Substitutions in a minibinder directed at a GYF domain-containing protein

The target is a GYF domain-containing protein from a Cloacimonadota bacterium.

Target sequence: MSKWIYTKDGKNYGPMKVAKIAKAIFNSELELNDYILSAETQTWHKIKDIPEIMDIIHKPRRKHLFEDIDDSLLEEETED

Starting binder sequence: DDDEEDDDDDASREDVEIWIRVLESQIKQYKSSKKGARFKDIIEKMETMLRIARSMFESGASLKEIREAIFAVFSLSFEVWLAMQQ

The two are predicted to dock like this:
């Protein structure tokens, strides 16, 4: 089971399984062109080149991930 | 399936130890690779910084200080890897 580490905004995250990486992508904490590190092989990979992760992103099945979509489509009052 | 705690930026000591071990293994790979020979100076810098981070970890320094050192080593790790792809 692959485990991944990434860095963002001066912080390190992981090691985590692909499901948590997919969640970070859905939350816009990671992007498909970002690079993450395999904890098992110590090699860097671009997310869009990782089939294990891309398979999950194209087919979300977890209900709490599905429920996150609602209010972001109605974004109106995020400023002064 | 997923357990999430909303801790305030806390890395556990277990996470920090894993990060240090991953970076130590990565440095060994870089040092033994033919491509890594061109980047010997920066790889030695990574090794020195990681040695300091490990010393801080074993002496019980705050995880915040250790995380900052480890982030810097991860940043150098990526820069070296990227350079080796060319």
């Amino acid at each position: 089971m692959s485990k991944w580490i990434y860095t963002k905004d001066g912080k390190n995250y992981g090691p985590m399984k692909v499901a948590k990486i997919a969640k970070a992508i859905f939350n816009s904490e990671l992007e498909l062109n970002d690079y993450i590190l395999s904890a098992e092989t110590q090699t860097w990979h671009k997310i869009k080149d990782i089939p294990e992760i891309m398979d999950i992103i194209h087919k979300p099945r977890r209900k709490h991930l599905f429920e996150d979509i609602d209010d972001s489509l109605l974004e109106e009052e995020t400023e002064d | 399936d997923d357990d999430e705690e909303d801790d305030d930026d806390d890395a556990s000591r277990e996470d920090v130890e894993i990060w240090i071990r991953v970076l130590e293994s990565q440095i060994k790979q870089y040092k033994s690779s033919k491509k890594g020979a061109r980047f010997k100076d920066i790889i030695e810098k990574m090794e020195t910084m990681l040695r300091i981070a490990r010393s801080m970890f074993e002496s019980g320094a705050s995880l915040k200080e250790i995380r900052e050192a480890i982030f810097a080593v991860f940043s150098l790790s990526f820069e070296v890897w990227l350079a080796m792809q060319q």

Every structure and every statement about binding below is a prediction from a modelled interface, not a measurement.

The first variant is Asp9Asn + Val22Met + Phe71Leu, and it is predicted to bind the target more loosely than the running best, here the starting design. Binder position 9, in the N-terminal loop, makes no stable contact either way. In helix 1, Met22 keeps the valine's contacts with target Leu37, Ala39 and Gln42 and adds Ile5. In helix 3, Leu71 covers target Thr7, Gly10 and Asn12 but misses Lys11, which the phenylalanine reaches. Binder Ser25 also loses its hydrogen bond to target Gln42. Reduced coverage at 71 is one plausible cause.

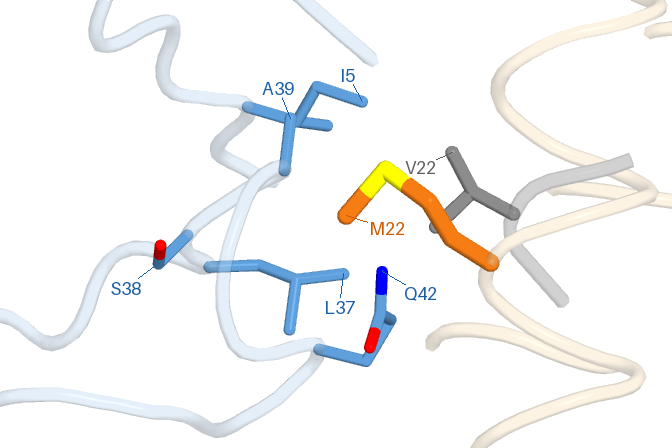
Val22Met beside target Ile5, Leu37, Ala39 and Gln42, with the old side chain in gray, the new one in orange and target residues in blue. Dashes in these pictures mark polar contacts in a single prediction; the text counts only contacts that most of the models share.

For Asp15Leu + Trp81Ile, the predicted result is a large loss relative to the running best. Binder position 15 only grazes target Gly14 and Pro15 with either side chain. Trp81, in helix 3, lies against target Tyr35 and Trp44, whereas Ile81 reaches only Trp44, and the Ser25 hydrogen bond again disappears. A short, branched side chain may be unable to span the two rings.

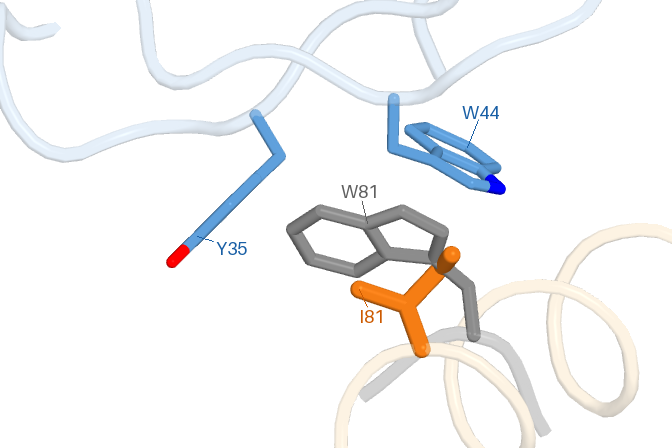
Trp81Ile with target Tyr35 and Trp44.

Tyr30Asn + Phe71Met against the running best: weaker in the prediction. Asn30 gives up the tyrosine's marginal contact with target Trp44, and Met71 touches only Gly10 of the four target residues under the phenylalanine. As with leucine, the inference is that this turn of the target suits a broad, flat ring better.

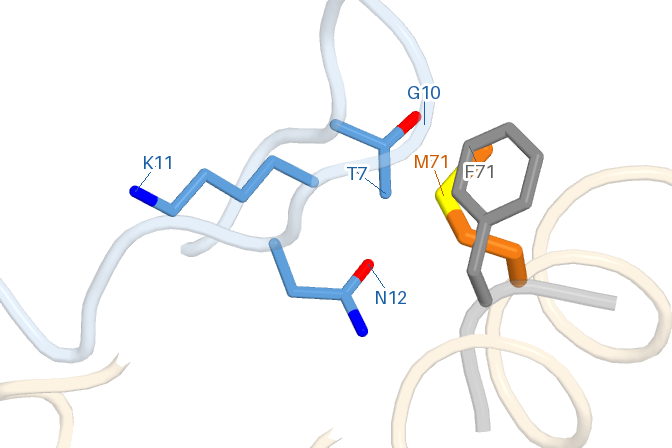
Phe71Met with target Thr7, Gly10, Lys11 and Asn12.

Comparing Asp2Pro + Asp9Gly with the running best, the two are predicted to bind about equally. Neither loop position holds the target before or after, and although binder Trp19 gains a contact with target Tyr13, the starting design is retained.

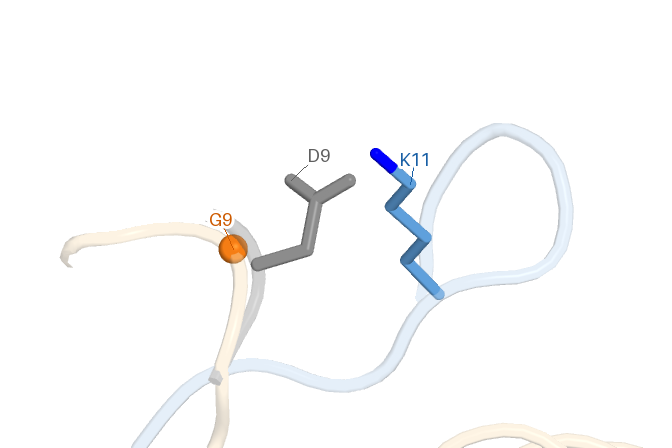
Asp9Gly with target Lys11.

Versus the running best, Ser75Arg + Phe78Lys + Trp81His is probably the stronger binder, and all three helix 3 substitutions are carried forward. Position 75 stays clear of the target. Lys78 keeps the phenylalanine's contact with target Trp44 but not Tyr35, while His81 still spans both. Binder Ser77 now rests against Trp44 and binder Leu82 against Tyr35, although Ser25 loses its hydrogen bond. Slimmer side chains may let the helix settle closer, and lysine can lay its methylenes along an indole ring, but no substitution can be credited alone.

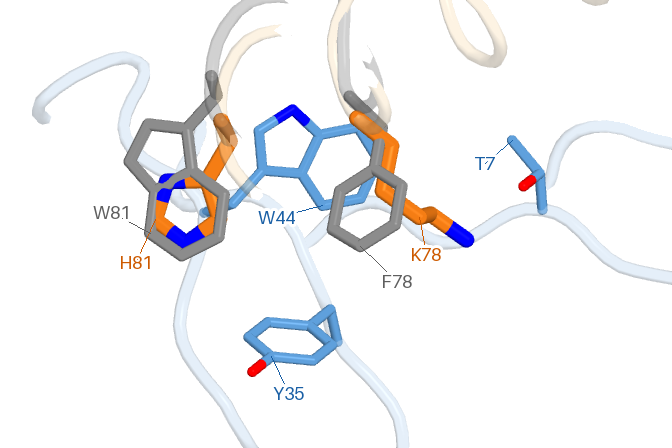
Phe78Lys and Trp81His with target Thr7, Tyr35 and Trp44.

The next variant is Ile18Pro + Gln26Met + Tyr30Thr, a far looser binder than the running best in the prediction, with no reliable bound arrangement. In the running best, Ile18 touches target Pro15, Gln26 lies against target Gln42 and hydrogen bonds to its backbone, and Tyr30 brushes target Trp44. Proline could distort helix 1 and methionine cannot replace the amide's hydrogen bond, so either might be responsible.

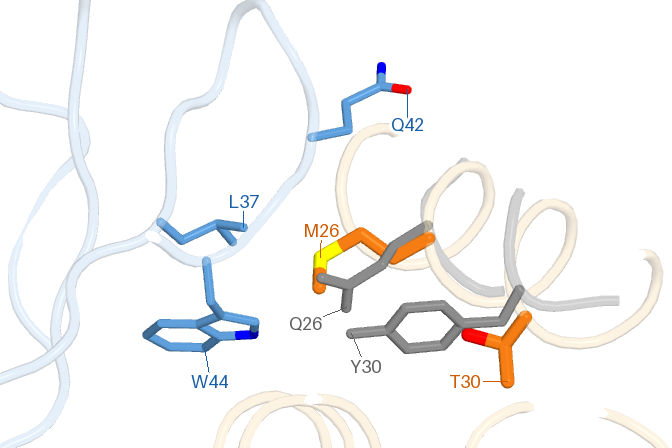
Gln26Met and Tyr30Thr with target Leu37, Gln42 and Trp44.

With Arg67Lys + Ser77Tyr, the computed result is a large loss relative to the running best, and the binder cannot be placed with confidence. Arg67 makes a backbone hydrogen bond with target Asn12, and Ser77 both touches and hydrogen bonds to target Trp44. Exchanging arginine for lysine is conservative, so the likelier problem is a bulky ring where a small hydroxyl fits closely.

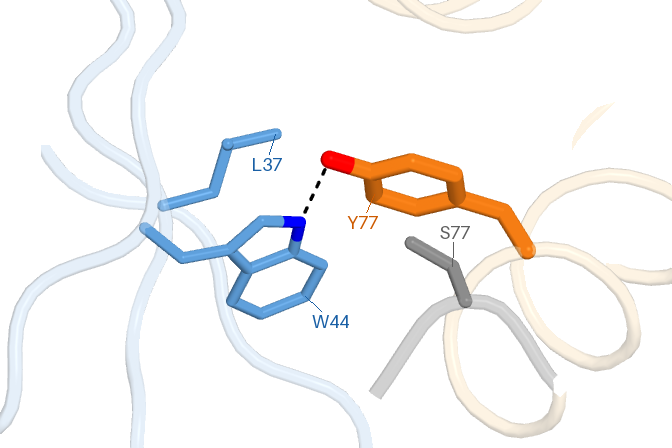
Ser77Tyr with target Leu37 and Trp44.

Tyr30Met + Arg67Trp + Lys78Arg against the running best: predicted to be weaker. Met30 has no lasting contact, Arg78 stays on target Trp44, and Trp67 meets target Pro15 in place of the hydrogen bond with Asn12. The binder shifts, so that its Asp15 forms a salt bridge with target Lys3 and its Trp19 moves onto Lys3 and Trp4. Trp19 thereby leaves target Asn12 and Gly14, and binder Ile18 leaves Pro15. The new contacts apparently do not repay those lost.

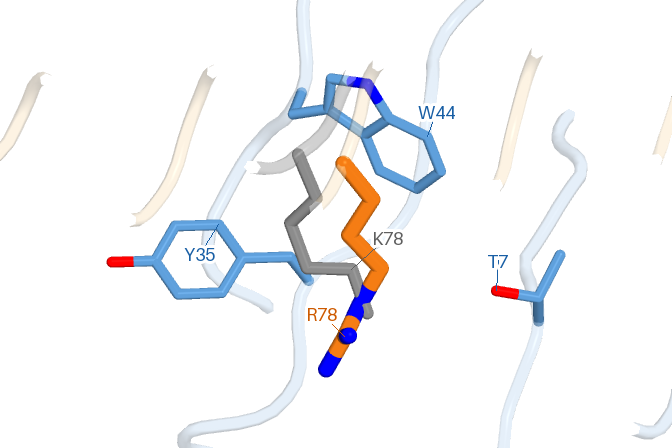
Lys78Arg with target Thr7, Tyr35 and Trp44.

Comparing Lys78His + Gln85Ser with the running best, the variant is expected to bind more weakly. His78 touches target Tyr35 as well as Trp44, but Ser85 loses the glutamine's faint contact with Tyr35, and the hydrogen bond between binder Arg67 and target Asn12 disappears. Reaching both rings from position 78 thus seems no guarantee of a better interface.

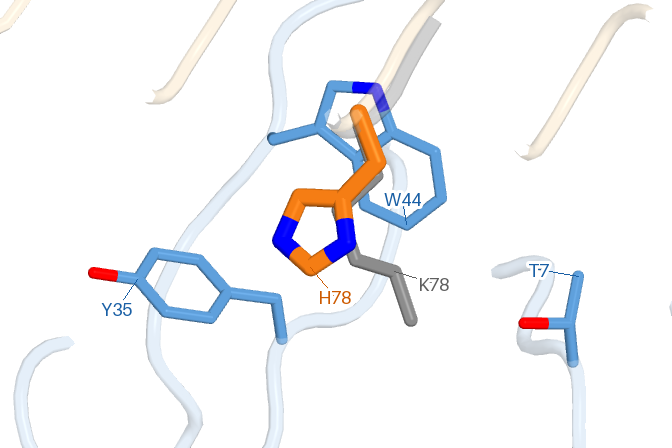
Lys78His with target Thr7, Tyr35 and Trp44.

Versus the running best, Trp19Phe + Gln26Leu is probably much the weaker binder. Each substitution removes a helix 1 hydrogen bond to the target backbone, at Gly14 and Gln42 respectively. The binder slides, bringing Phe19 onto target Lys3, Pro15 and Ala39, in addition to Ile5, and Leu26 onto Leu37 and Trp44. Binder Asp15 pairs with target Lys3, but binder Gln29 loses its hydrogen bond to the backbone of target Thr41. These polar links probably set the register of the helix in a way that hydrophobic contact cannot.

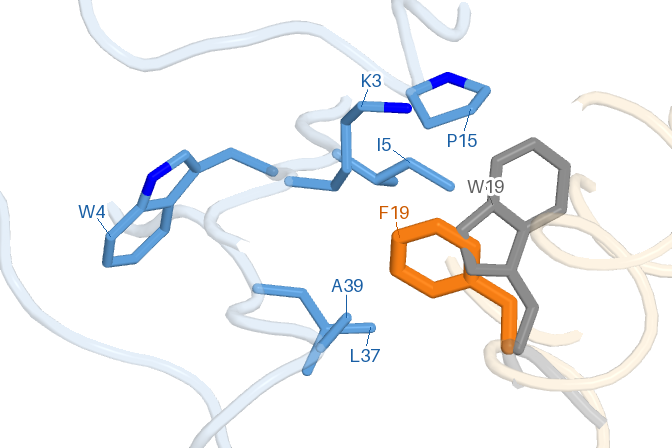
Trp19Phe with target Lys3, Ile5, Pro15 and Ala39, the old binder laid onto the new pose.

The variant Ile18Arg + Gln26Ser + Lys78Phe is predicted to be a far looser binder than the running best, and yields no dependable complex. It puts a charge where isoleucine meets target Pro15 and shortens the side chain that reaches the backbone of target Gln42. Because the starting design docks with Phe78, the two helix 1 substitutions are the stronger suspects.

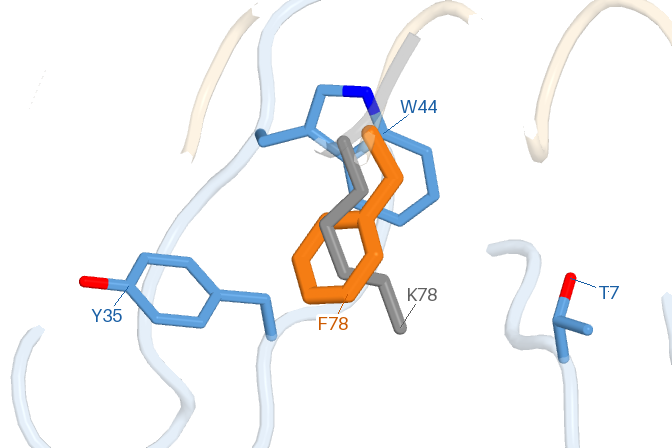
Lys78Phe with target Thr7, Tyr35 and Trp44.

For Asp1Asn + Asp7Gly, the predicted result is a gain over the running best, and both substitutions are carried forward. They remove two negative charges from the acidic N-terminal loop, but neither position holds the target before or after, so the contacts do not explain the gain.

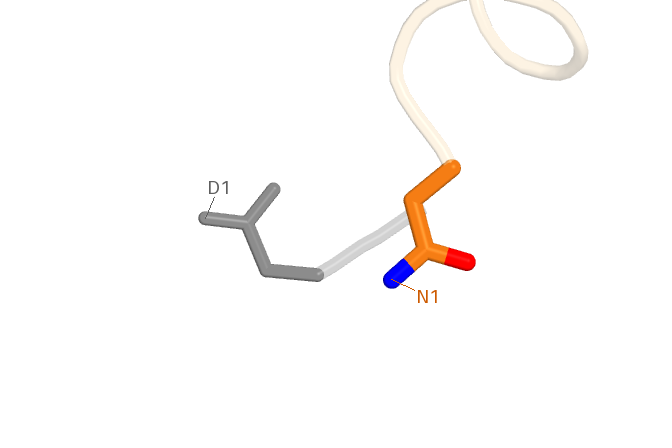
Asp1Asn, the old binder laid onto the new pose, with no target residue close enough to draw.

Trp19Met + Thr48Arg + Ser77Asp against the running best: weaker in the prediction. Met19 touches target Ile5 and Pro15 but lacks the tryptophan's contact with Asn12 and its hydrogen bond to Gly14. Position 48, in helix 2, is away from the interface, and Asp77 preserves both of the serine's interactions with target Trp44. Binder Gln29 and Arg67 find new hydrogen bonds to the target backbone, but Ile18 and Val22 each lose a contact, and a salt bridge between binder Asp9 and target Lys11 breaks. Removing the indole plausibly unsettles helix 1.

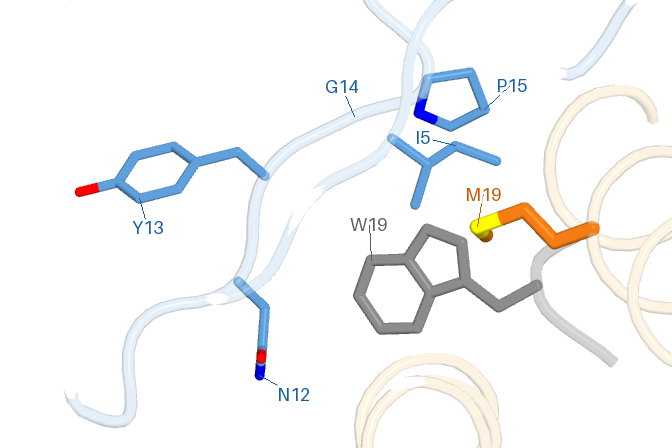
Trp19Met with target Ile5, Asn12, Gly14 and Pro15.

Comparing Ser77Leu + Lys78His with the running best, the variant is predicted to bind far more weakly and has no well-defined placement. In the running best, both positions touch target Trp44, and Lys78 now also reaches Tyr35. His78 allows docking in an earlier variant, which points toward Leu77, larger than serine and unable to hydrogen bond to the indole.

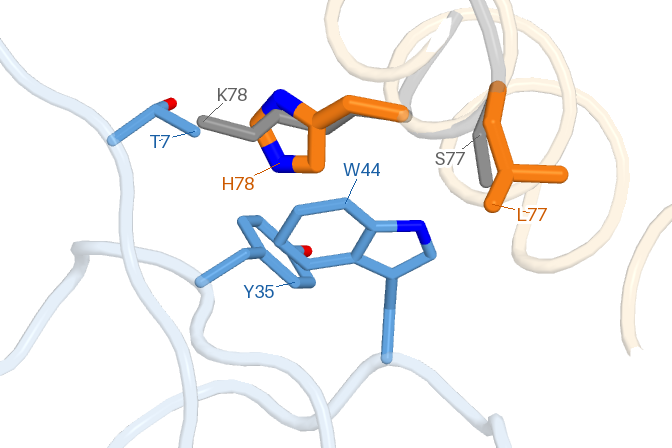
Ser77Leu and Lys78His with target Thr7, Tyr35 and Trp44, the variant laid onto the earlier design's pose.

Versus the running best, Asp6Asn + Ser25Lys is probably the stronger binder, and both substitutions are carried forward. Asn6 comes just within reach of target Lys20, and Lys25 lies against target Gln42, as the serine does before it. The longer side chain may cover Gln42 more fully, but these small differences do not establish a cause.

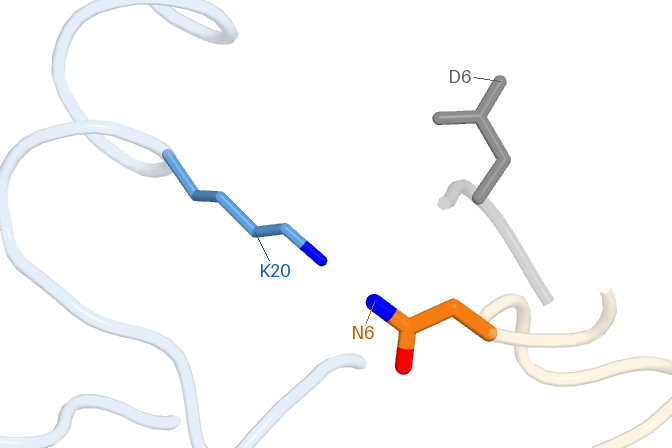
Asp6Asn with target Lys20, the old binder laid onto the new pose.

Next is Asp2Asn + Thr48Arg + Ser77Asp, predicted to be a far looser binder than the running best. Positions 2 and 48 stay off the target. Asp77 keeps the hydrogen bond to target Trp44 but no longer sits closely against it. Binder Val22 trades target Leu37 and Ala39 for a backbone hydrogen bond with Gln42, binder Gln29 releases target Thr41, and binder His81 picks up target Thr43. A carboxylate may be poorly suited to this hydrophobic spot, although Arg48 accompanies it in both variants.

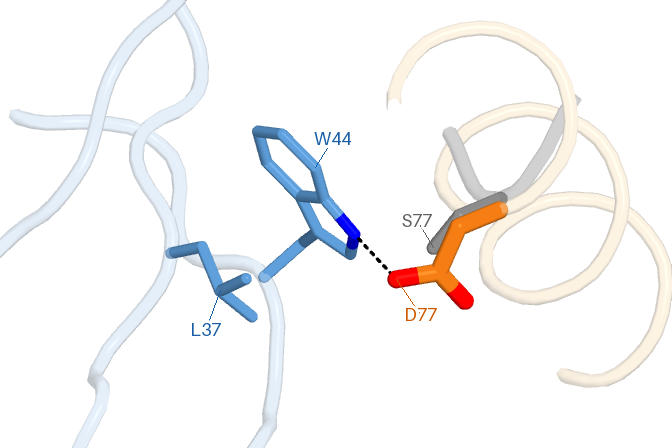
Ser77Asp with target Leu37 and Trp44.

With Asp3Glu + Glu5Gly, the computed result is approximate parity with the running best, which is retained. Both loop positions go from no stable contact to a fleeting one with target Lys20, apparently too little to matter.

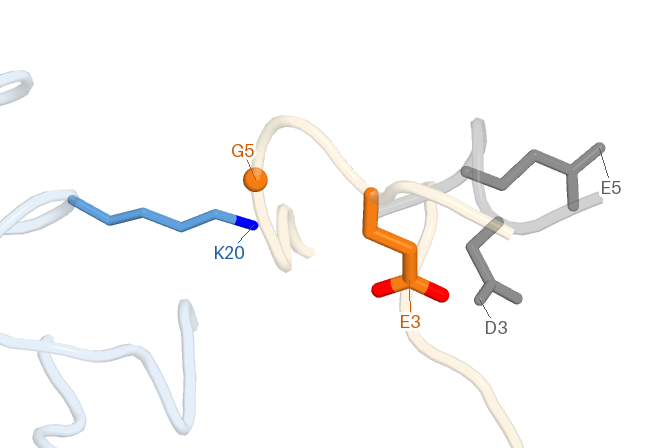
Asp3Glu and Glu5Gly with target Lys20, the old binder laid onto the new pose.

Asp3Glu + Trp19Gln + Val73Ile against the running best: predicted to be weaker. Positions 3 and 73 make no lasting contact, and binder Phe71 gains one with target Lys11. Gln19 preserves the hydrogen bond to the backbone of target Gly14 but no longer covers Ile5 and Asn12. This suggests that the tryptophan contributes through its ring surface as well as its NH group.

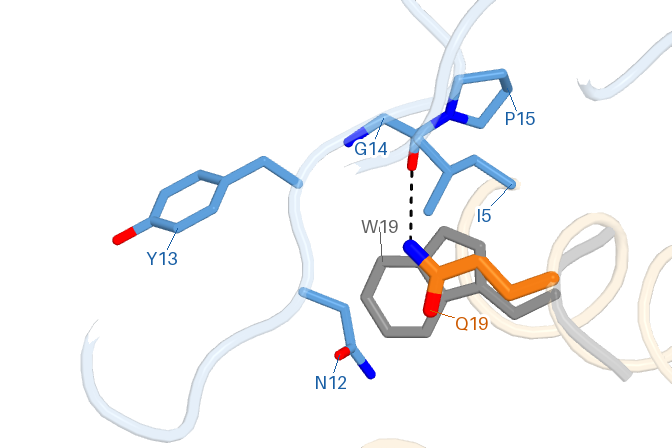
Trp19Gln with target Ile5, Asn12 and Gly14.

Comparing Asp15Pro + Lys25Phe + Gln26Tyr with the running best, the variant is expected to bind far more weakly, and no credible complex emerges. Proline enters helix 1 where aspartate skims target Gly14 and Pro15, and two rings replace the flexible polar side chains on target Gln42. Crowding and loss of the Gln26 hydrogen bond are plausible causes, as is distortion of the helix.

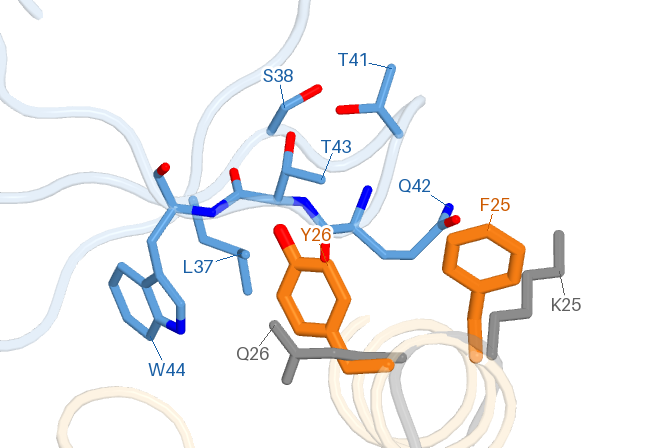
Lys25Phe and Gln26Tyr with target Leu37, Thr41, Gln42 and Trp44, the variant laid onto the earlier design's pose.

The best design overall carries Asp1Asn + Asp6Asn + Asp7Gly + Ser25Lys + Ser75Arg + Phe78Lys + Trp81His. Its interface is modelled with confidence, and it is predicted to bind far better than the starting design.

Final binder sequence: NDDEENGDDDASREDVEIWIRVLEKQIKQYKSSKKGARFKDIIEKMETMLRIARSMFESGASLKEIREAIFAVFRLSKEVHLAMQQ

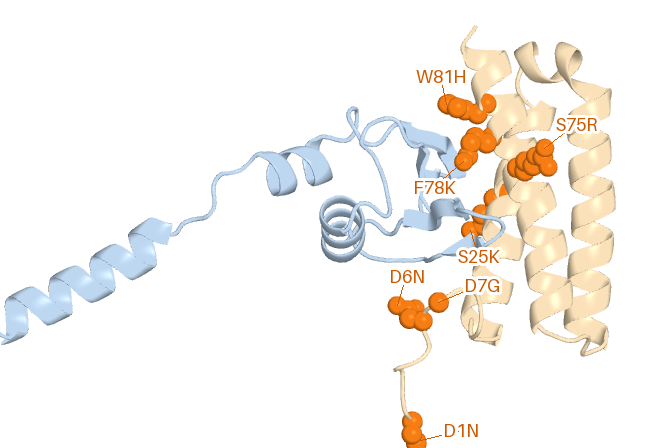
The final complex, with the target in pale blue, the binder in pale orange and side chains that differ from the start as orange spheres.

The predictions favor a binder that lays two helices across the target's strands and secures them with hydrogen bonds. On helix 1, they favor tryptophan at 19, which covers target Ile5 and Asn12 while bonding to the backbone of Gly14. Hydrophobic Ile18 meets target Pro15, and compact Val22 sits among target Ile5, Leu37, Ala39 and Gln42. Glutamines at 26 and 29 hydrogen bond to target Gln42 and Thr41, with Lys25 alongside.

On helix 3, the predictions favor phenylalanine at 71, over target Thr7 and Gly10, while the untested Phe74 spans target Ile5, Thr7, Asn12, Leu37 and Trp44. Around target Tyr35 and Trp44, the preferred combination is a small hydroxyl at 77, lysine at 78 and a ring such as histidine at 81, supported by Leu82. Target Asn12 is further held by binder Arg67 and Asp8, and a somewhat less acidic N-terminal loop accompanies both later gains, for reasons that remain unclear.

Although substitutions are always tested in combination, the predictions consistently disfavor variants that replace Trp19, Gln26 or Phe71, put bulk or negative charge at 77, or introduce proline into helix 1. New contacts gained by shifting the binder are not predicted to make up for the anchors they displace.